# Shaping a nanobody against Protein LURP-one-related 7

The target is Protein LURP-one-related 7 from *Arabidopsis thaliana*.

Target sequence: MADSETPYHPDPEDLRRIPVDLFASKKLPGLSSGDLGFADSSEHLVFILRKSSSSLKSLLDSSGVPLFSISRLHNGVWELHKGDVEKRKDLVLTVKRTSKRFSKTESEVSFAGESSENLVIKGVPFQKSCTIYSQDSIVAQTSLMYKLRQIYVGRSKFRLTIFPGSIDHSLVVAMVAIFLQG

Starting nanobody, numbered sequentially like the target: ELQLVESGGGLVQAGGSLTVSCAASGFTFDDYAMGWSRQAPGKERELVAGITSGGSTYYADTVKGRFTISRDNAKNTLYLQMNSLKPEDTAMYYCAADQYYDSSGYEYFDYWGQGTQVTVSG

Backbone model:
Amino acid sequence: MADSETPYHPDPEDLRRIPVDLFASKKLPGLSSGDLGFADSSEHLVFILRKSSSSLKSLLDSSGVPLFSISRLHNGVWELHKGDVEKRKDLVLTVKRTSKRFSKTESEVSFAGESSENLVIKGVPFQKSCTIYSQDSIVAQTSLMYKLRQIYVGRSKFRLTIFPGSIDHSLVVAMVAIFLQG
Amino acid sequence: ELQLVESGGGLVQAGGSLTVSCAASGFTFDDYAMGWSRQAPGKERELVAGITSGGSTYYADTVKGRFTISRDNAKNTLYLQMNSLKPEDTAMYYCAADQYYDSSGYEYFDYWGQGTQVTVSG
């Protein structure tokens, strides 16, 4: 009952076969210094990424309620757990780098349990380039907000487009955050 | 408080090799994406190579295959190994750092060093 009370993704019935854009920025209304916000096109915060330590971060909803904790193991594997960094609950997924060639990186997402097929993330983390695949289908993709300073100062560092599908948007954001860090 | 100090520049013959380094202090080095940019006289600054806090690298096409960026988190030091140097690589090389979200190739790092000169003759 309570474990599914707060969906961390948009209502599935509202997925109208069109992509959803989120804009990542360090400067958004209501965002604390040091946080990265993911906002909709109207600049309303949807998710907040907050650093707790060099190896531990929280993904929060717009009200600041912890959704996931993100931790990096010393072997380079990343883990996503439900709950706050201090009250971590079940493991949700892991992300492991599987290939690195010059600037291009590939990582594999493995969900806890046996329910889902693994996802593949490809891109150039340093350039904020990230595409998440479910087999041959694109789940989500970042695009760099190339901009003249006057047009985009203080708005966002990149755009994340999430295509219609069954994967929770909060999980997509967590996967992107992990991949772009390393 | 945060300081980036480059060293290791100098004069080298075309085809030669050189390593430049950047000593970092005043911050938690592991948390930062780091990069090397260069600027030749009369030209715009160019991002040469970058490395995320997690170790993923980026290289400009002009140096891919010849340059290697690396970081030693235990020594708070960033390196750029430059092989097969060409006269076109002559420039002032700058170390740069950006916290949290790995800089893009948009040239906007939060912090910069003073630079070290690399001159390739021949």
């Amino acid at each position: 009952m309570a474990d599914s009370e707060t969906p961390y993704h948009p209502d599935p019935e509202d997925l109208r076969r069109i992509p959803v854009d989120l804009f990542a920025s360090k400067k958004l209304p209501g965002l604390s210094s040091g946080d990265l916000g993911f906002a909709d096109s109207s600049e309303h915060l949807v998710f907040i990424l907050r650093k707790s330590s060099s190896s531990l971060k929280s993904l929060l909803d717009s009200s600041g309620v912890p959704l996931f904790s993100i931790s990096r193991l010393h072997n380079g594997v990343w883990e996503l757990h439900k709950g706050d960094v201090e009250k971590r609950k079940d493991l949700v997924l892991t992300v492991k780098r599987t290939s690195k060639r010059f600037s291009k990186t590939e990582s594999e997402v493995s969900f806890a349990g046996e329910s889902s097929e693994n996802l593949v993330i490809k891109g150039v983390p340093f350039q904020k380039s990230c595409t998440i695949y479910s087999q041959d289908s694109i789940v989500a993709q970042t695009s760099l907000m190339y901009k003249l300073r006057q047009i985009y100062v203080g708005r966002s560092k990149f755009r994340l487009t999430i295509f219609p599908g069954s994967i929770d948007h909060s999980l997509v954001v967590a996967m992107v955050a992990i991949f772009l860090q390393g | 408080e945060l300081q980036l100090v480059e060293s290791g520049g100098g004069l080298v013959q075309a085809g030669g090799s050189l390593t430049v380094s950047c000593a970092a202090s005043g911050f938690t080095f592991d948390d930062y994406a780091m990069g090397w940019s260069r600027q030749a006289p009369g030209k715009e600054r160019e991002l040469v190579a970058g490395i995320t806090s997690g170790g993923s690298t980026y290289y400009a096409d002009t140096v891919k295959g010849r340059f290697t960026i690396s970081r030693d988190n235990a020594k708070n030091t960033l390196y750029l190994q430059m092989n097969s140097l060409k006269p076109e690589d002559t420039a002032m090389y700058y170390c740069a750092a950006d916290q949290y979200y790995d800089s893009s190739g948009y040239e906007y790092f939060d912090y910069w060093g003073q630079g070290t000169q690399v001159t390739v003759s021949g």

All structures and binding outcomes here are computer predictions, with no laboratory measurement behind them.

## The aromatic contacts of CDR2 and CDR3

What does S56E+Y58Q do to the nanobody's CDR2? Ser56 rests on target Pro125 and hydrogen-bonds to the backbone of target Gly182, while Tyr58 lies against target Phe126 and Gln127.

The result is a predicted loss, so the starting design remains the current lead. The mutant cannot be placed reliably on the target. Losing the ring against Phe126 may matter, but the two changes cannot be separated.

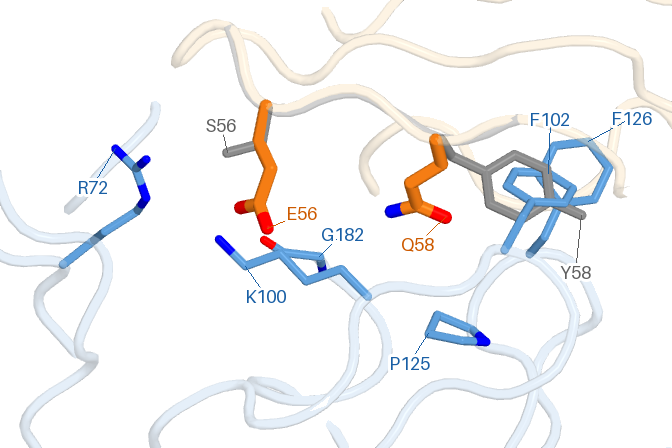
S56E+Y58Q near target Pro125, Phe126 and Gly182, with the old binder overlaid on the new pose (old side chains gray, new ones orange, target residues blue). These views use one predicted model apiece and draw its polar contacts as dashes; the description keeps to bonds found in a majority of the models.

How does Y100W fare in CDR3? Tyr100 touches target Leu36, Leu49, Lys51 and Lys57 and hydrogen-bonds to the Lys51 backbone.

This change is expected to reduce affinity and is dropped. No dependable binding geometry emerges, so it is only a guess that the larger ring fits poorly alongside the loop's present residues.

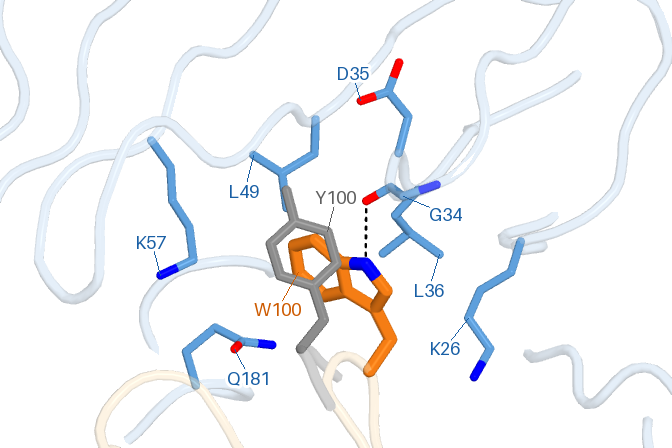
Y100W near target Leu36, Leu49 and Lys57.

## The framework and the rim

What follows from T62S+K64E+Y106W? Framework Lys64 grazes target Phe102, while framework Thr62 and CDR3 Tyr106 make no lasting contact.

This is probably a predicted loss, and the current lead stands. The mutant's placement is uncertain, leaving no contacts to explain the result.

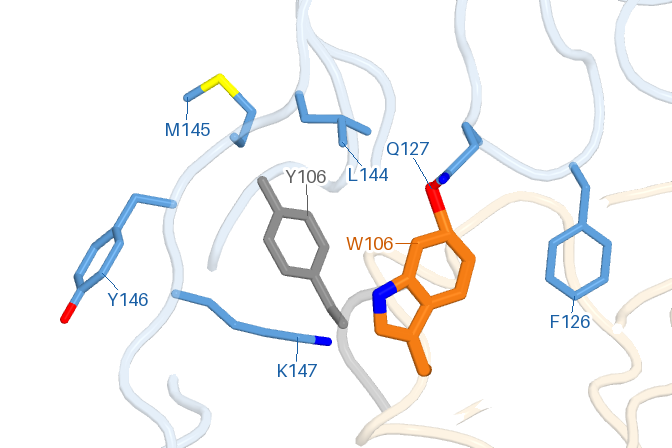
Y106W with target Phe126, Gln127, Leu144 and Tyr146.

What about G55D+Y106W? In CDR2, Gly55 hydrogen-bonds through its backbone to target Lys100, and Tyr106 has no regular partner.

The pair gives a predicted gain and becomes the current lead. Asp55 keeps the backbone bond, and Trp106 still finds no steady contact. Binder Gln99 loses its bond to target Lys26, and binder Tyr101 leaves target Leu36. A negative charge near Lys100 could help, but no salt bridge appears and the contacts do not explain the gain.

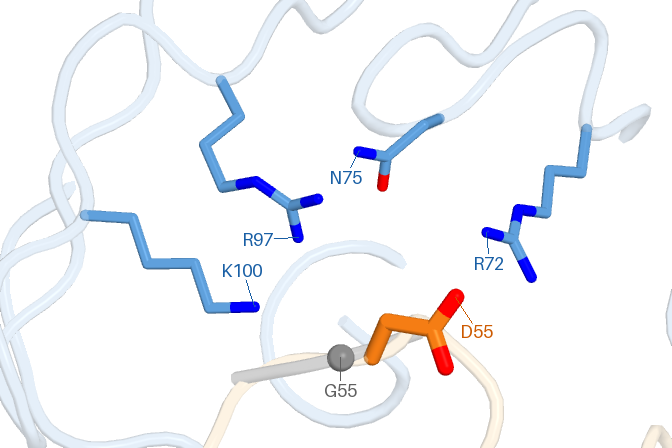
G55D near target Arg72, Arg97 and Lys100.

## CDR3 at the hydrophobic patch

What happens with D55G+Y101L? Asp55 makes the backbone bond to target Lys100, and Tyr101 now leans on target Phe126 and Lys128.

A large predicted loss rules this mutant out, and its position on the target is unresolved. Since Gly55 merely restores the starting residue, suspicion falls on Leu101, which lacks a broad aromatic face. The reversion may contribute too.

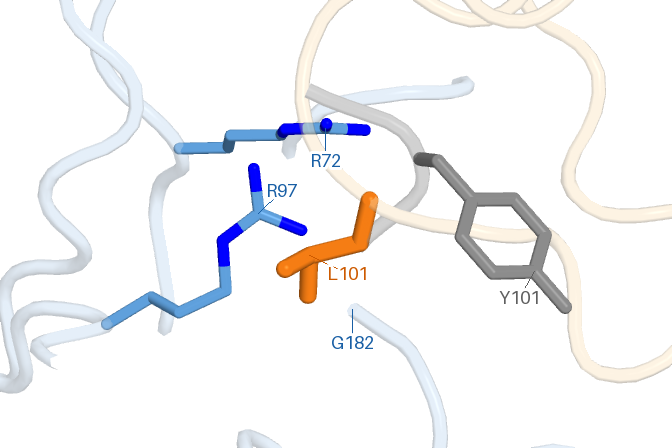
Y101L, with the old binder overlaid on the new pose and target Arg72, Arg97 and Gly182 drawn.

How does D55G+Y101F+D102G+S103E compare? Asp55 and Tyr101 start with the contacts just described. Asp102 touches target Leu36 and forms a salt bridge with target Lys26, while the Ser103 backbone bonds to target Lys128.

This mutant is expected to enhance affinity greatly and takes over as the current lead. Phe101 nestles among target Leu36, Leu49, Lys128, Phe158, Ala177, Leu180 and Gln181. Gly102 now supplies the backbone bond to Lys128, and Glu103 bridges to Lys26 and touches target Ser156.

Removing tyrosine's hydroxyl plausibly lets the ring settle into a mostly nonpolar pocket, helped by a flexible glycine next door. No single change can be credited, however.

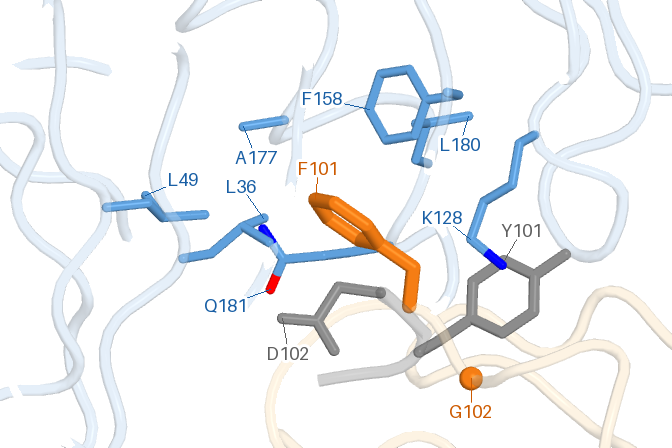
Y101F+D102G with target Leu36, Leu49, Lys128, Phe158, Ala177 and Leu180.

What comes of S53E+Y100W+E103S+W106Y? Ser53 hydrogen-bonds to target Arg72 and Gln181, and Tyr100 lies against target Gly34, Asp35, Leu36, Leu49 and Lys57. Glu103 pairs with target Lys26, while Trp106 has no steady partner.

Together they bring a predicted gain, and all four are carried forward. Glu53 forms salt bridges with target Lys57 and Arg72. Trp100 spreads across target Asp35, Leu36, Leu49, Arg50, Lys51 and Lys57. Ser103 bonds backbone to backbone with target Phe126, and Tyr106 stays free.

Charge pairing and broader packing are likely contributors. Y100W alone was a predicted loss, so either its new neighbours accommodate it or the other changes outweigh its cost.

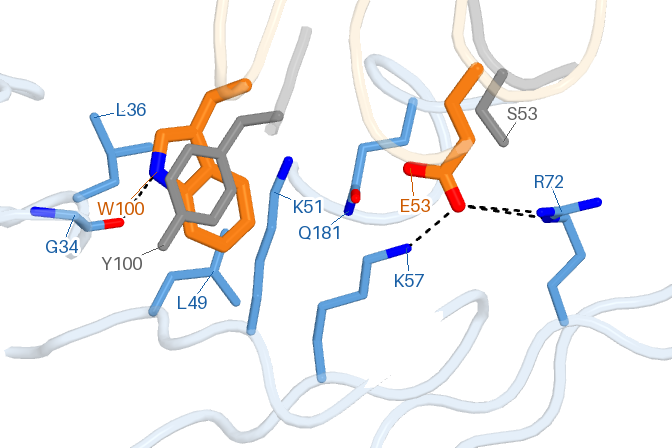
S53E+Y100W with target Leu36, Leu49, Lys51, Lys57 and Arg72.

## CDR2 at the end of the target chain

What is the effect of M34F+G54S+G102V? Met34 in CDR1 brushes target Phe126, Gly54 shares a backbone hydrogen bond with target Gln181, and Gly102 lightly meets target Phe126 and Lys128.

The predicted loss is large, and none is kept. The nanobody shifts, with Ser54 against target Arg72, Val102 against Phe126, and Phe34 without a stable contact. Binder Thr52 loses its hold on target Pro125, Phe126 and Gln181. Either glycine may permit a close backbone fit that a side chain disturbs, though the bulkier Phe34 could also be responsible.

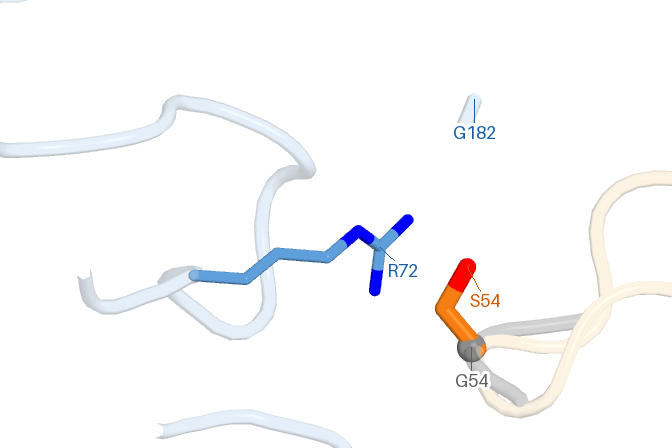
G54S near target Arg72 and Gly182, with the old binder overlaid on the new pose.

Where does T52L+T57S+S104F lead? Thr52 sits on target Pro125 and Phe126 and hydrogen-bonds to the target backbone at Gln181 and Gly182. Thr57 skims target Phe102 and Ser103, and Ser104 in CDR3 touches target Leu144.

The combination is expected to reduce affinity sharply and is discarded. Leu52 retains the packing but not the hydrogen bonds. Ser57 grazes target Lys100, and Phe104 reaches target Phe126, Gln127 and Ile151. Binder Glu53 also loses its salt bridges. Threonine's hydroxyl may help position CDR2, although this mutant does not isolate it.

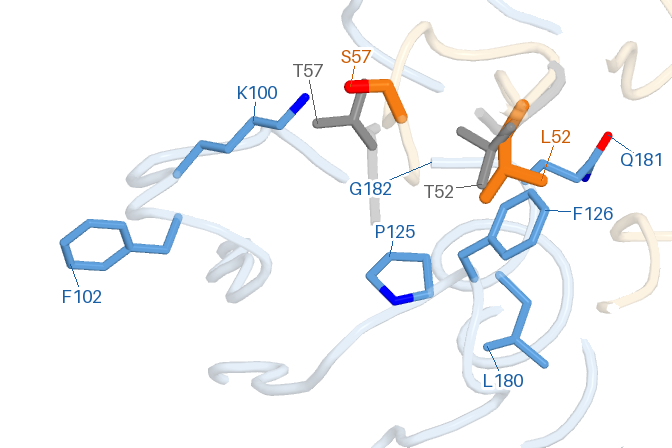
T52L+T57S with target Lys100, Pro125, Phe126, Gln181 and Gly182.

## CDR1 and the flank of CDR3

What does F27R+G35A+Y106W bring? In CDR1, Gly35 only just reaches target Phe126. Neither Phe27 nor Tyr106 holds a regular contact.

A slight predicted gain makes this the current lead. Arg27 remains unengaged, Ala35 still brushes Phe126, and Trp106 grazes target Gly154. Binder Asp31 gains a salt bridge with target Lys51, while binder Ser104 loosens from target Leu144. Any benefit seems indirect, perhaps through loop shape.

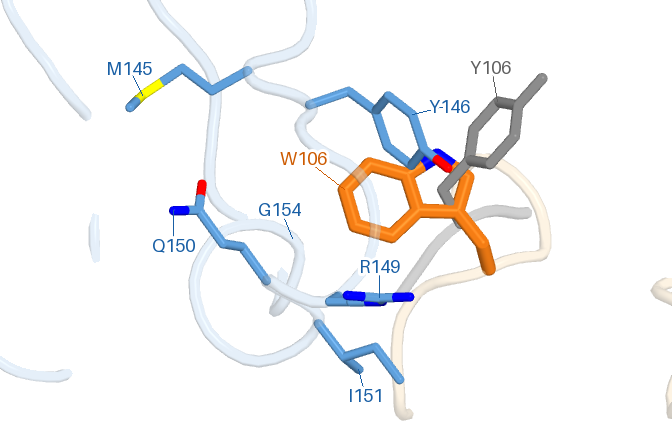
Y106W near target Tyr146, Ile151 and Gly154.

How does the interface respond to E107Q? Glu107 forms a salt bridge with target Lys128 and rests against target Gly154 and Arg155.

Predicted affinity is essentially unchanged, and the current lead stays. Gln107 keeps none of those contacts, suggesting that they add little overall. A salt bridge often barely repays the cost of taking its charges out of water.

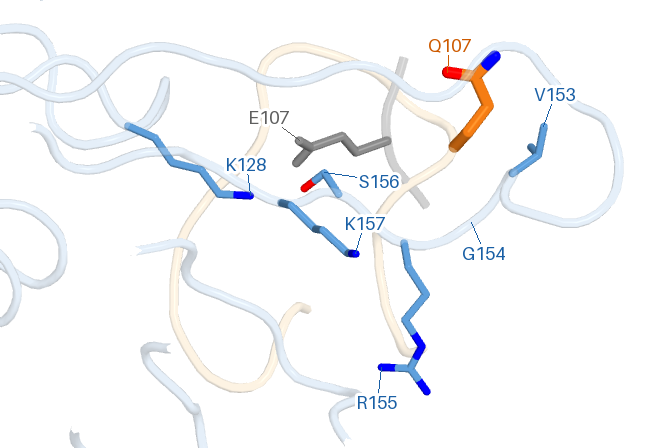
E107Q with target Lys128, Gly154 and Arg155.

What does S103E do by itself? Ser103 shares a backbone hydrogen bond with target Phe126.

It produces a predicted loss, so serine stays. Glu103 trades that bond for a salt bridge with target Lys128 and contact with target Ser156, and binder Thr52 loses its bond to target Gly182. The backbone fit may be worth more than the added charge pair. The earlier gain that included S103E may therefore have come from its companions.

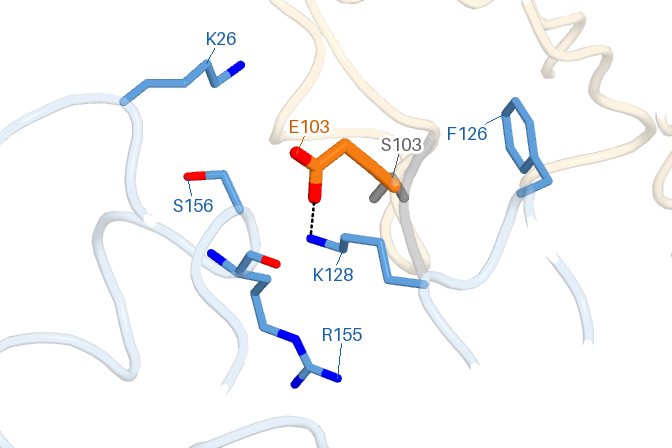
S103E near target Lys26, Phe126, Lys128 and Ser156.

What if E107K reverses a charge? Glu107 again starts paired with target Lys128, beside target Gly154 and Arg155.

The prediction hardly moves, and the change is not adopted. Lys107 makes no lasting contact. As with glutamine, this suggests that the position contributes little.

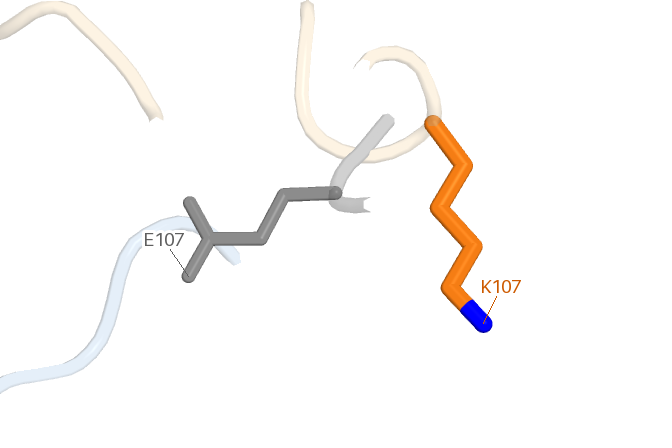
E107K, with the old binder overlaid on the new pose and no target residue near enough to draw.

How does S104Y+E107Q turn out? Ser104 lightly meets target Gln127 and Leu144, and Glu107 holds its bridge to target Lys128.

Affinity is expected to stay about level, so the current lead is retained. Tyr104 lies against Gln127 and Leu144 and hydrogen-bonds to target Tyr146, while Gln107 disengages. Binder Glu53 loses its bridge to target Arg72 and binder Leu47 leaves target Phe126, which may offset the new contacts.

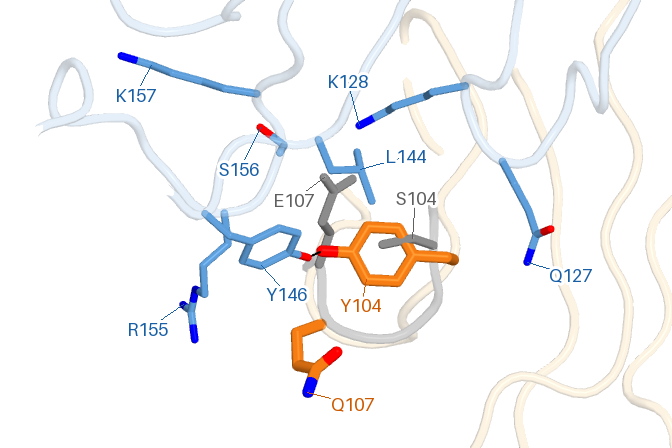
S104Y+E107Q with target Gln127, Lys128, Leu144 and Tyr146.

## The whole interface

The best design carries F27R+G35A+S53E+Y100W+Y101F+D102G+Y106W. It shows a large predicted gain over the start, with a confidently modelled interface.

Its sequence: ELQLVESGGGLVQAGGSLTVSCAASGRTFDDYAMAWSRQAPGKERELVAGITEGGSTYYADTVKGRFTISRDNAKNTLYLQMNSLKPEDTAMYYCAADQWFGSSGWEYFDYWGQGTQVTVSG

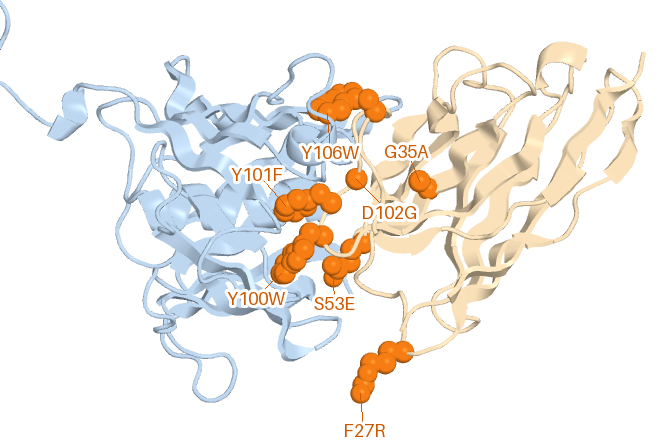
The final complex, with the target pale blue, the binder pale orange and side chains that differ from the start as orange spheres.

The predictions favor an aromatic pair in CDR3: Phe101 in the target pocket of Leu36, Phe158, Ala177 and Leu180, and Trp100 across target Leu49, Lys51 and Lys57. Tryptophan is supported only in combination with other changes. Small Gly102 and Ser103 follow, making backbone bonds to target Lys128 and Phe126.

In CDR2, they favor Thr52, Gly54 and Ser56 for hydrogen bonding to the end of the target chain, with Tyr58 against target Phe126. Acidic binder residues meet the target's basic ones: Glu53 with Lys57 and Arg72, Asp31 with Lys51, and Asp98 and Asp110 with Lys26.

On the binder, the predictions argue against Glu103 in the final loop and, from combined changes only, against leucine at 52 or 101 and replacing the glycines at 54 and 102. Position 107 tolerates acidic, neutral or basic side chains, so a salt bridge alone is no guarantee of a predicted gain.